User: The target is a DUF6985 domain-containing protein from an unclassified Nostoc: MKPDTLEKVLATLRTDNFGAIEASIYFAKFDKNVRLAVDKELDAYDKRCIQTFFAWGETLFTKLQQASFQYYQAHLDSIGEPIEIASAEIWNHCQPMNIHFLSSQQDSLSTFIDVELECDWEIEHGMQWLVKNTDELVFVAPYNGHADPDCKLDLSWWNFA

The starting antibody Fv, numbered sequentially along each chain: VH: QVQLQQPGAELVKPGASVKMSCKASGYTFTPHLITWVKQRPGQGLEWIGDIITDKGKTNYNEKFKSKATLTVDTSSSTAYMQLRSLTSEDSAVYYCARSPPGPFSSRGRMYYWGQGTSVTVSS VL: DIVLTQSPVSLAVSLGQRATISCRASESVISDGDTFLYWYQQKPGQAPKLLIYRASKLASGIPARFSGSGSRTDFTLTIHPVEADDVATYYCQQYVDDITTFGGGTKLEIK

Here is the predicted structure of the unmutated complex.
């Protein structure tokens, strides 16, 4: 099943073996189902995030491609390796693995969707996207355990967004 | 570079308990999965259980639920496993292993390993 | 739990030749379009070392003479060319639904 509607996502709710609530959501850009982490119950905000996620389009993915490629370039440069992947190929070298919906105390009207990806060039940290609404990149960087839309730290030297 | 430090050996008596440590060092002790694995002499690898370090949530192999208790102390970046009611069947090397950062995308991928604690249960 | 059956239990391969190790799962190790199948190398007296993740992707620092392939239930680790440093036991591992299981191991020797 491809959970590509709000109703289908809700139908996938289950408790994992750690006692956490999770769902499955279809990520059309990658043609795969991705784990959706749920901190408690899917509330009205979470449902808006699901609808926002399904509204993501090519404008956003163009921005994500550029930012993800810049992360790739910076990582290769940091270890002294030549670039071998073209920007247009970046999607063949990463896969979304987990999605979180994050609440902002500073902006309760916007949606903030966190995507954790595995990527071929950095298997230890992978890649993290934090997207505001349908088109604004908040964060594109190695995953470092931090996913806070209200973060006040300047991460511009590691943030490719 | 992440390193996992385990005590090298423990000699214990049947019926006793042992608690062994797995101390993380390196650039970050972030939320991640610590996995414990048993290996008897000359035998294969056997999964004991996992613990998520930020909230201490556990998932055990059913075979080990009555044998092992996993805990973490985030202030010291140390995970612990306690084995209870030891028998000769518990004589083994016990490894801790750690996923890369992120509680899900790296789960099950045991990239960093301790060198193991050799537990010998002798009467 | 998904049972992983490795074959052969042991093999001896001449230097420079190809070693092929099989791992068969009792049910699919694909979840949400991802393959949760991993390969480890364990040398005597050492901890296991990750070789391959997602069935076919090389872990950092692993030479290209190691490769993984397969799908759903049938997986292969290939070492070509085999070198003296490859004397070890090799394990497959799966991680579907938060449950880890390991194959029984395959011992590689140089003949």
């Amino acid at each position: 099943m491809k959970p590509d509607t709000l109703e289908k996502v809700l139908a996938t709710l289950r408790t994992d073996n750690f006692g956490a609530i999770e769902a499955s959501i279809y990520f059309a850009k990658f043609d795969k189902n991705v784990r959706l982490a749920v901190d408690k119950e899917l509330d009205a905000y979470d449902k808006r995030c699901i609808q926002t996620f399904f509204a993501w389009g090519e404008t956003l993915f163009t921005k994500l491609q550029q930012a993800s490629f810049q992360y790739y370039q910076a990582h290769l440069d940091s270890i002294g390796e030549p670039i071998e992947i073209a920007s247009a190929e970046i999607w063949n070298h990463c896969q979304p693995m987990n999605i979180h919906f994050l609440s902002s105390q500073q902006d309760s009207l916007s949606t903030f969707i966190d995507v954790e990806l595995e990527c071929d060039w950095e298997i230890e940290h992978g890649m993290q996207w934090l997207v505001k609404n349908t088109d604004e990149l908040v964060f594109v960087a190695p995953y470092n355990g931090h996913a806070d839309p209200d973060c006040k730290l300047d991460l511009s030297w590691w943030n490719f967004a | 570079q992440v390193q996992l430090q385990q005590p090298g050996a423990e000699l214990v008596k049947p019926g006793a308990s042992v608690k062994m440590s797995c101390k993380a060092s390196g650039y970050t002790f972030t939320p991640h999965l610590i996995t414990w694995v048993k290996q008897r002499p000359g035998q294969g690898l056997e999964w004991i259980g996992d613990i998520i370090t930020d909230k201490g949530k556990t998932n055990y192999n059913e075979k080990f639920k009555s044998k092992a208790t996993l805990t973490v102390d985030t202030s010291s970046s140390t995970a612990y496993m306690q084995l209870r009611s030891l028998t000769s069947e518990d004589s083994a090397v016990y490894y801790c292993a750690r996923s890369p950062p992120g509680p899900f995308s790296s789960r099950g991928r045991m990239y960093y390993w301790g060198q193991g604690t050799s537990v010998t249960v002798s009467s | 739990d998904i049972v992983l059956t490795q074959s052969p239990v042991s093999l001896a391969v001449s230097l420079g030749q190809r070693a092929t190790i099989s791992c068969r799962a009792s049910e699919s190790v694909i979840s949400d379009g991802d393959t949760f199948l991993y390969w480890y190398q364990q040398k005597p007296g050492q901890a296991p070392k990750l070789l391959i993740y997602r069935a076919s992707k090389l872990a950092s620092g692993i030479p290209a003479r190691f490769s993984g392939s397969g799908s759903r239930t049938d997986f292969t680790l290939t070492i070509h060319p085999v070198e003296a440093d490859d004397v070890a036991t090799y394990y497959c591992q799966q991680y579907v639904d938060d449950i880890t299981t390991f194959g029984g191991g395959t011992k590689l020797e140089i003949k």

Expert: All structures and effects described here are computed predictions and may not reflect real binding.

User: The first change is H:p.Asn59Leu, with H: and L: marking the binder's heavy and light chains and unprefixed residues belonging to the target. In CDR-H2, H:Asn59 rests against Asn17 and Phe18. Is this design a stronger binder than the parent?

Expert: No, it is predicted to be equivalent, so the parent stays. Leucine touches the same residues, and its hydrophobicity apparently adds little.

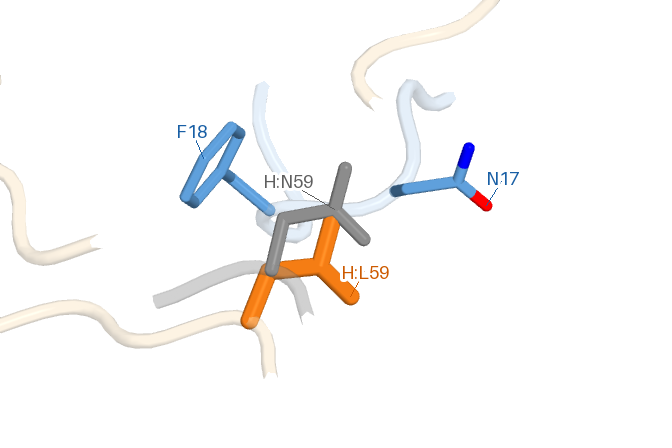
H:p.Asn59Leu beside Asn17 and Phe18, with the old side chain gray, the new one orange and target residues blue. These views use one predicted model apiece and draw its polar contacts as dashes; the discussion ignores those that don't recur across predictions.

User: H:Pro101 in CDR-H3 touches Glu124, His125 and Tyr143, while L:Asp34 in CDR-L1 salt-bridges Lys32 and touches Met97. Before I order H:p.Pro101Lys/L:p.Asp34Lys, does it hurt binding?

Expert: Yes, predicted binding suffers badly, and no reliable pose emerges. Placing lysine opposite Lys32 plausibly causes repulsion, though either change could be responsible.

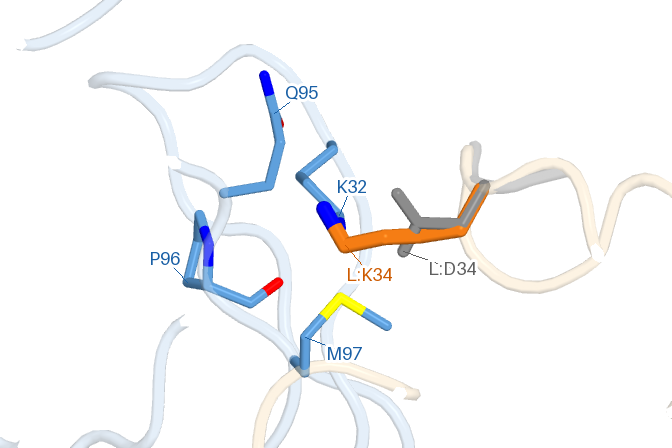
L:p.Asp34Lys overlaid on the parent's pose, near Lys32 and Met97.

User: H:Tyr112 in CDR-H3 lies against Glu124 and hydrogen-bonds to it. Should H:p.Tyr112Ser be considered a gain-of-binding change?

Expert: No, the predicted loss is large, and the binder's placement becomes uncertain. Serine keeps a hydroxyl but probably lacks the ring's reach and packing surface.

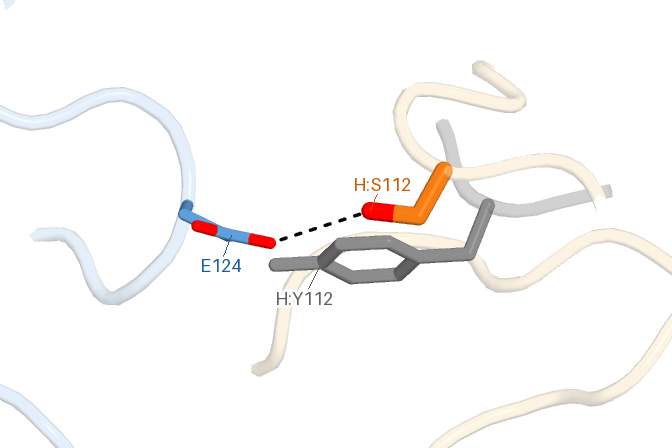
H:p.Tyr112Ser beside Glu124.

User: L:Asp34 pairs with Lys32. L:Asp98 in CDR-L3 bonds to the Asn17 backbone and touches Phe18, close to the like-charged Asp16. So if I introduce L:p.Asp34Val/L:p.Asp98Asn, does binding go down?

Expert: Yes, it is predicted to drop sharply, leaving no trustworthy pose. Valine cannot hydrogen-bond to Lys32, which may matter, but the asparagine could also contribute.

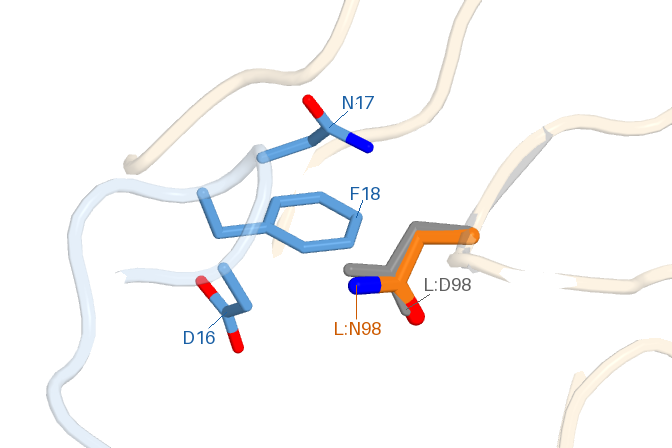
L:p.Asp98Asn overlaid on the parent's pose, near Asp16, Asn17 and Phe18.

User: H:Asn59 meets Asn17 and Phe18, and H:Phe104 in CDR-H3 meets Arg35, Met97 and Asn98. Does H:p.Asn59Ser/H:p.Phe104Tyr bind more strongly than the parent?

Expert: Yes, it is predicted to be stronger and becomes the parent. Serine touches Phe18, while tyrosine keeps Arg35 and Asn98 but leaves Met97. A more polar ring may suit those polar neighbors, though the changes aren't tested separately.

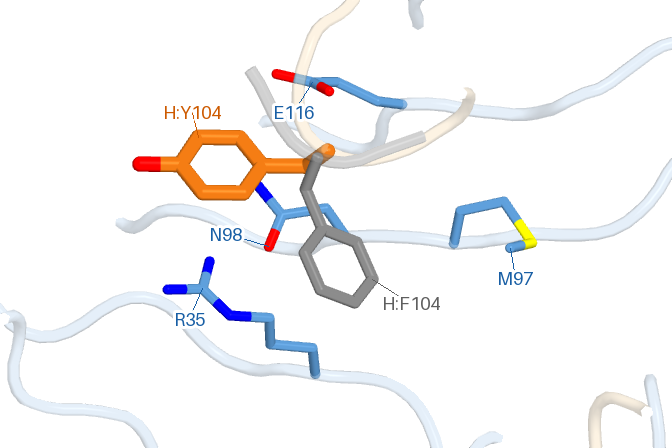
H:p.Phe104Tyr among Arg35, Met97, Asn98 and Glu116.

User: H:Ser105 in CDR-H3 touches Met97 and Glu118, and L:Asp32 in CDR-L1 bonds to Ser24 and touches Asn33. Would ordering H:p.Ser105Ala/L:p.Asp32Phe cost me binding?

Expert: No, it is expected to help, and both changes carry forward. Alanine keeps Met97, while phenylalanine spreads across Glu22, Ser24, Val34 and Arg35. Covering these strands plausibly outweighs the lost hydrogen bond, although alanine may contribute too.

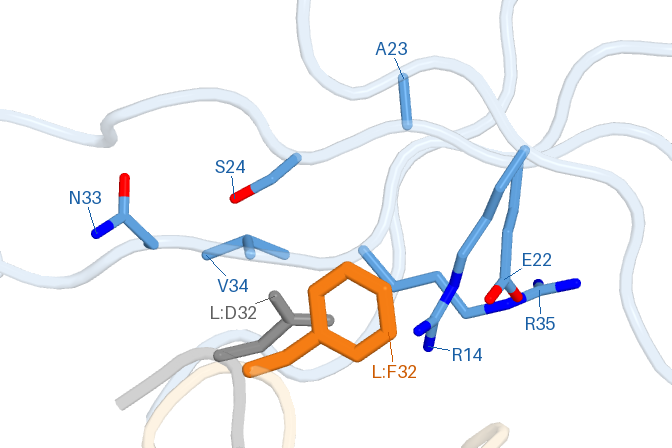
L:p.Asp32Phe with Glu22, Ser24, Val34 and Arg35.

User: H:Ser59 now bonds to Asn17 and touches Phe18. H:Tyr104 lies against Arg35 and Asn98, with a backbone hydrogen bond to Glu116. Is H:p.Ser59Met/H:p.Tyr104Asp a gain-of-binding design?

Expert: No, it loses heavily in the prediction. Methionine still touches Asn17 and Phe18, but aspartate makes no lasting contact, and H:Leu33 and H:Asp50 leave Phe18. Losing the ring is a likely cause, though not an isolated one.

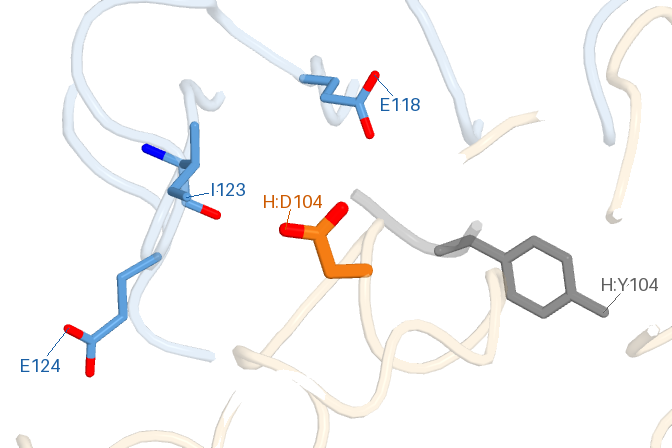
H:p.Tyr104Asp, with the parent overlaid on the new pose, and Glu118, Ile123 and Glu124.

User: L:Lys57 in CDR-L2 salt-bridges Asp120, and L:Asp98 contacts Asn17 and Phe18. If I introduce L:p.Lys57Glu/L:p.Asp98Ser, does binding fall?

Expert: Yes, modelled binding drops. Glutamate finds no stable partner, and serine keeps only Phe18. An acid facing Asp120 and the lost bond to the Asn17 backbone could each be costly.

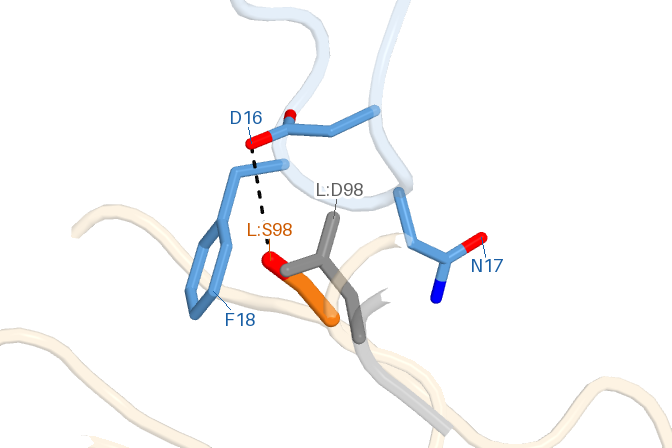
L:p.Asp98Ser near Asp16, Asn17 and Phe18.

User: Framework residue L:Tyr53 rests on Ile123. Is L:p.Tyr53Arg stronger than the parent?

Expert: No, it is predicted to be equivalent and isn't kept. Arginine retains Ile123 and salt-bridges Glu118 and Asp120, but H:Arg109 loses its bond to the Ile123 backbone. Those acids already have basic partners, so another may add little.

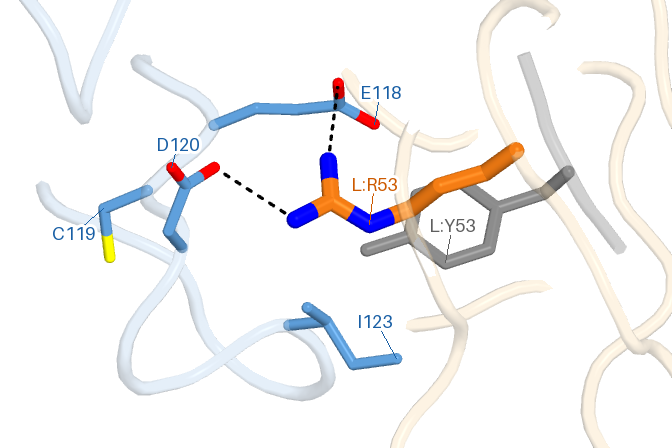
L:p.Tyr53Arg with Glu118, Asp120 and Ile123.

User: L:Phe32 covers Glu22, Ser24, Val34 and Arg35. Before L:p.Phe32Gly goes on the order sheet, does it hurt binding?

Expert: Yes, predicted binding suffers. Glycine only grazes Lys32 and Asn33, and H:Ser59 and H:Arg109 lose hydrogen bonds elsewhere. As a lone change, this supports the value of the ring's packing.

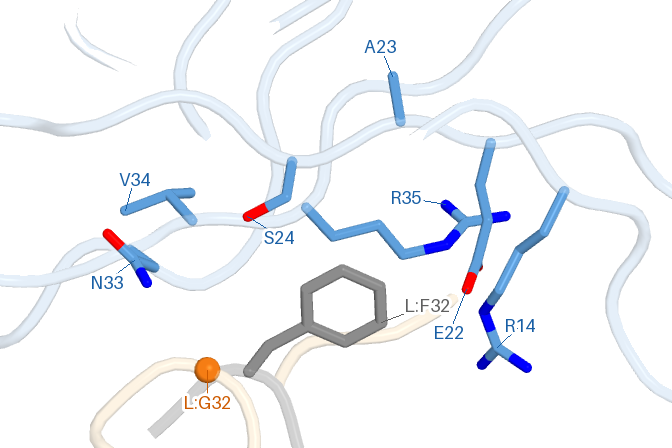
L:p.Phe32Gly with Glu22, Ser24, Val34 and Arg35.

User: H:Ser59 bonds to Asn17, and H:Tyr104 contacts Arg35, Asn98 and Glu116. Does H:p.Ser59Asn/H:p.Tyr104Trp count as a gain of binding?

Expert: No, it is computed to be neutral, so the parent stays. Asparagine touches Asn17 and Phe18 without the hydrogen bond, and tryptophan reproduces tyrosine's contacts. This site seems to accept different aromatic rings.

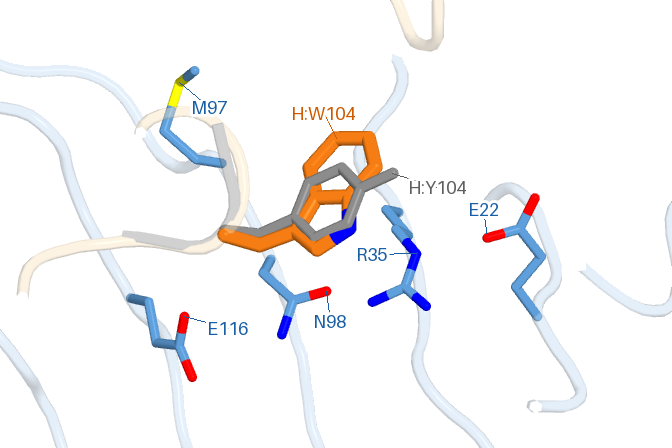
H:p.Tyr104Trp among Arg35, Met97, Asn98 and Glu116.

User: H:Pro103 in CDR-H3 touches Leu117, while L:Gly33 in CDR-L1 has no consistent contact. So with H:p.Pro103Asp/L:p.Gly33Asp, does binding go down?

Expert: No, predicted binding goes up, making this the parent. L:Asp33 meets Lys32 and bonds to the Asn33 backbone. H:Asp103 touches Tyr143, and both it and H:Ala105 form backbone hydrogen bonds with Glu116. Unlike proline, aspartate has a backbone NH to donate, which may offset its like charge near Glu116. Either change could drive the gain.

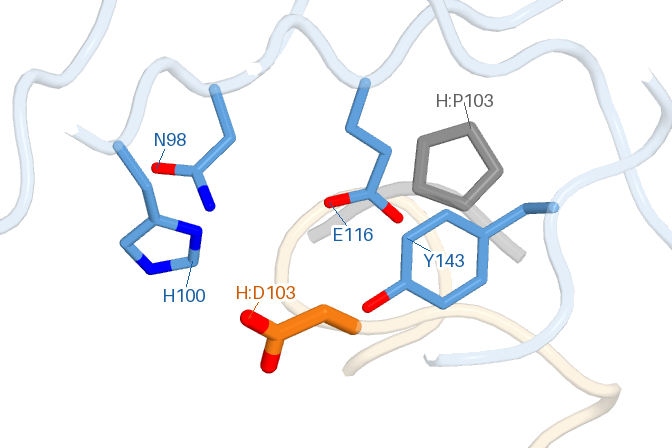
H:p.Pro103Asp, with the parent overlaid on the new pose, near Asn98, His100, Glu116 and Tyr143.

User: H:Ile52 in CDR-H2 presses on Phe18, and L:Ser31 in CDR-L1 just brushes Arg14. Is H:p.Ile52Val/L:p.Ser31Phe a stronger binder than the parent?

Expert: No, it is predicted to be weaker. Valine keeps Phe18, phenylalanine lies against Arg14, and H:Asp103 gains bonds to Arg35, Asn98 and His100. However, H:Asp50 leaves Phe18 and H:Ser59 leaves Asn17, so a looser hold on that loop may outweigh the additions.

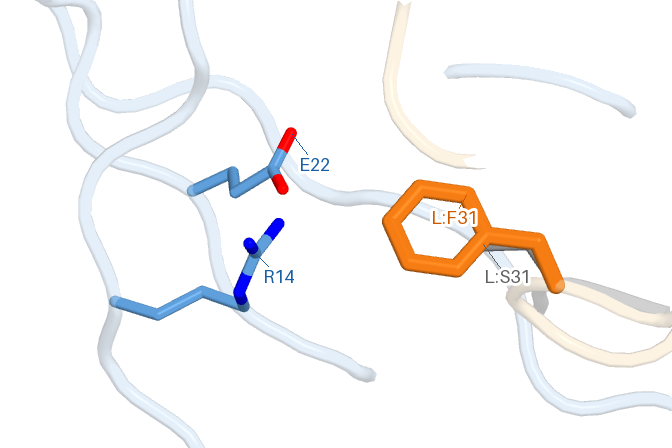
L:p.Ser31Phe near Arg14 and Glu22.

User: H:Ser59 bonds to Asn17, and H:Pro101 rests on Glu124 and His125. If I order H:p.Ser59Asn/H:p.Pro101Asn, does binding suffer?

Expert: No, it is expected to be essentially neutral, and the parent is retained. H:Asn101 bonds to the Glu124 backbone and to His125, while H:Asn59 keeps its packing but lacks serine's bond. The gains and losses may cancel.

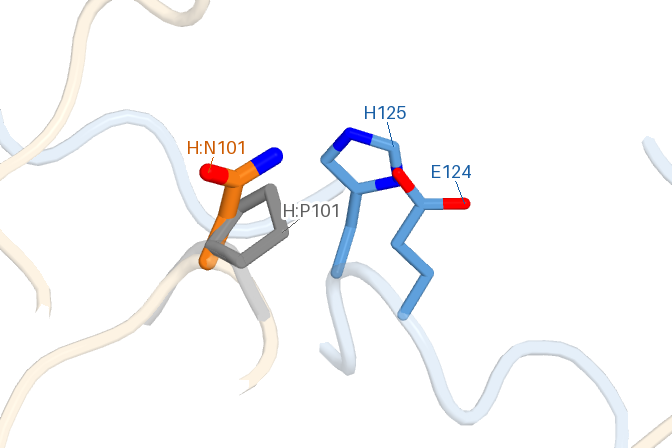
H:p.Pro101Asn beside Glu124 and His125.

User: L:Asp34 salt-bridges Lys32 and touches Met97. Should L:p.Asp34Thr be considered a gain-of-binding change?

Expert: Yes, it gains predicted binding and is kept. Threonine hydrogen-bonds to Lys32 and still touches Met97. Its hydroxyl and methyl may suit this mixed site, offering a bond that the earlier valine could not. With L:Asp33 next door, a charge here may be dispensable.

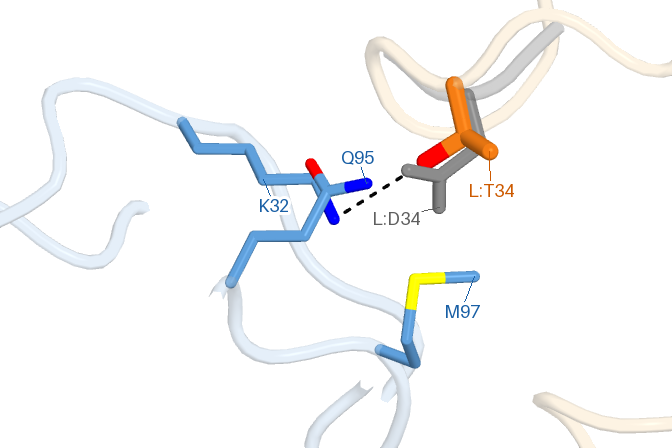
L:p.Asp34Thr with Lys32, Gln95 and Met97.

User: Which design is best overall, and what does this target want?

Expert: The best carries H:p.Asn59Ser/H:p.Pro103Asp/H:p.Phe104Tyr/H:p.Ser105Ala/L:p.Asp32Phe/L:p.Gly33Asp/L:p.Asp34Thr. It has a confidently modelled interface and is predicted to bind far better than the start.

Its sequence is: VH: QVQLQQPGAELVKPGASVKMSCKASGYTFTPHLITWVKQRPGQGLEWIGDIITDKGKTSYNEKFKSKATLTVDTSSSTAYMQLRSLTSEDSAVYYCARSPPGDYASRGRMYYWGQGTSVTVSS VL: DIVLTQSPVSLAVSLGQRATISCRASESVISFDTTFLYWYQQKPGQAPKLLIYRASKLASGIPARFSGSGSRTDFTLTIHPVEADDVATYYCQQYVDDITTFGGGTKLEIK

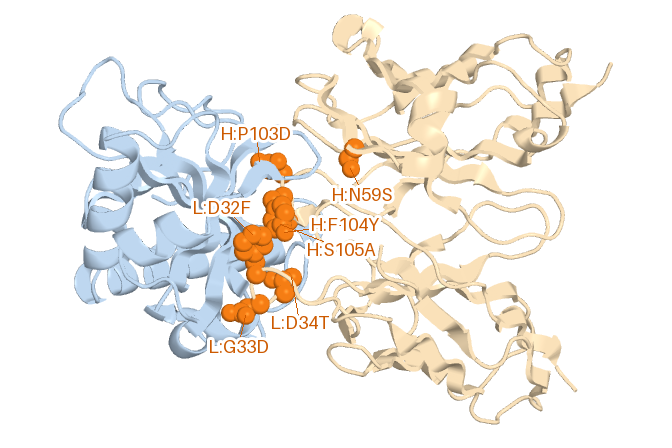
The final complex, with the target pale blue, the binder pale orange and side chains that differ from the start as orange spheres.

The predictions favor aromatic rings at L:32 over the Glu22 and Val34 strands, at H:104 against Arg35 and Asn98, and at H:112 bonding to Glu124. They favor a small hydroxyl side chain at L:34 between Lys32 and Met97 and, as a pair, aspartates at H:103 and L:33, with the CDR-H3 backbone bonding to Glu116.

The best design also surrounds Phe18 with H:Leu33, H:Ile52 and their neighbors, holds Asn17 through L:Asp98, and meets Glu118 and Asp120 with H:Arg109, L:Arg54 and L:Lys57. H:59 tolerates several side chains, and extra positive charge at L:53 brings no predicted gain.

The predictions argue against stripping the rings at L:32 or H:112. Less certainly, since these come from paired changes, they disfavor aspartate at H:104, lysine or valine at L:34, glutamate at L:57, replacing L:Asp98, and anything that loosens the hold on Asn17 and Phe18.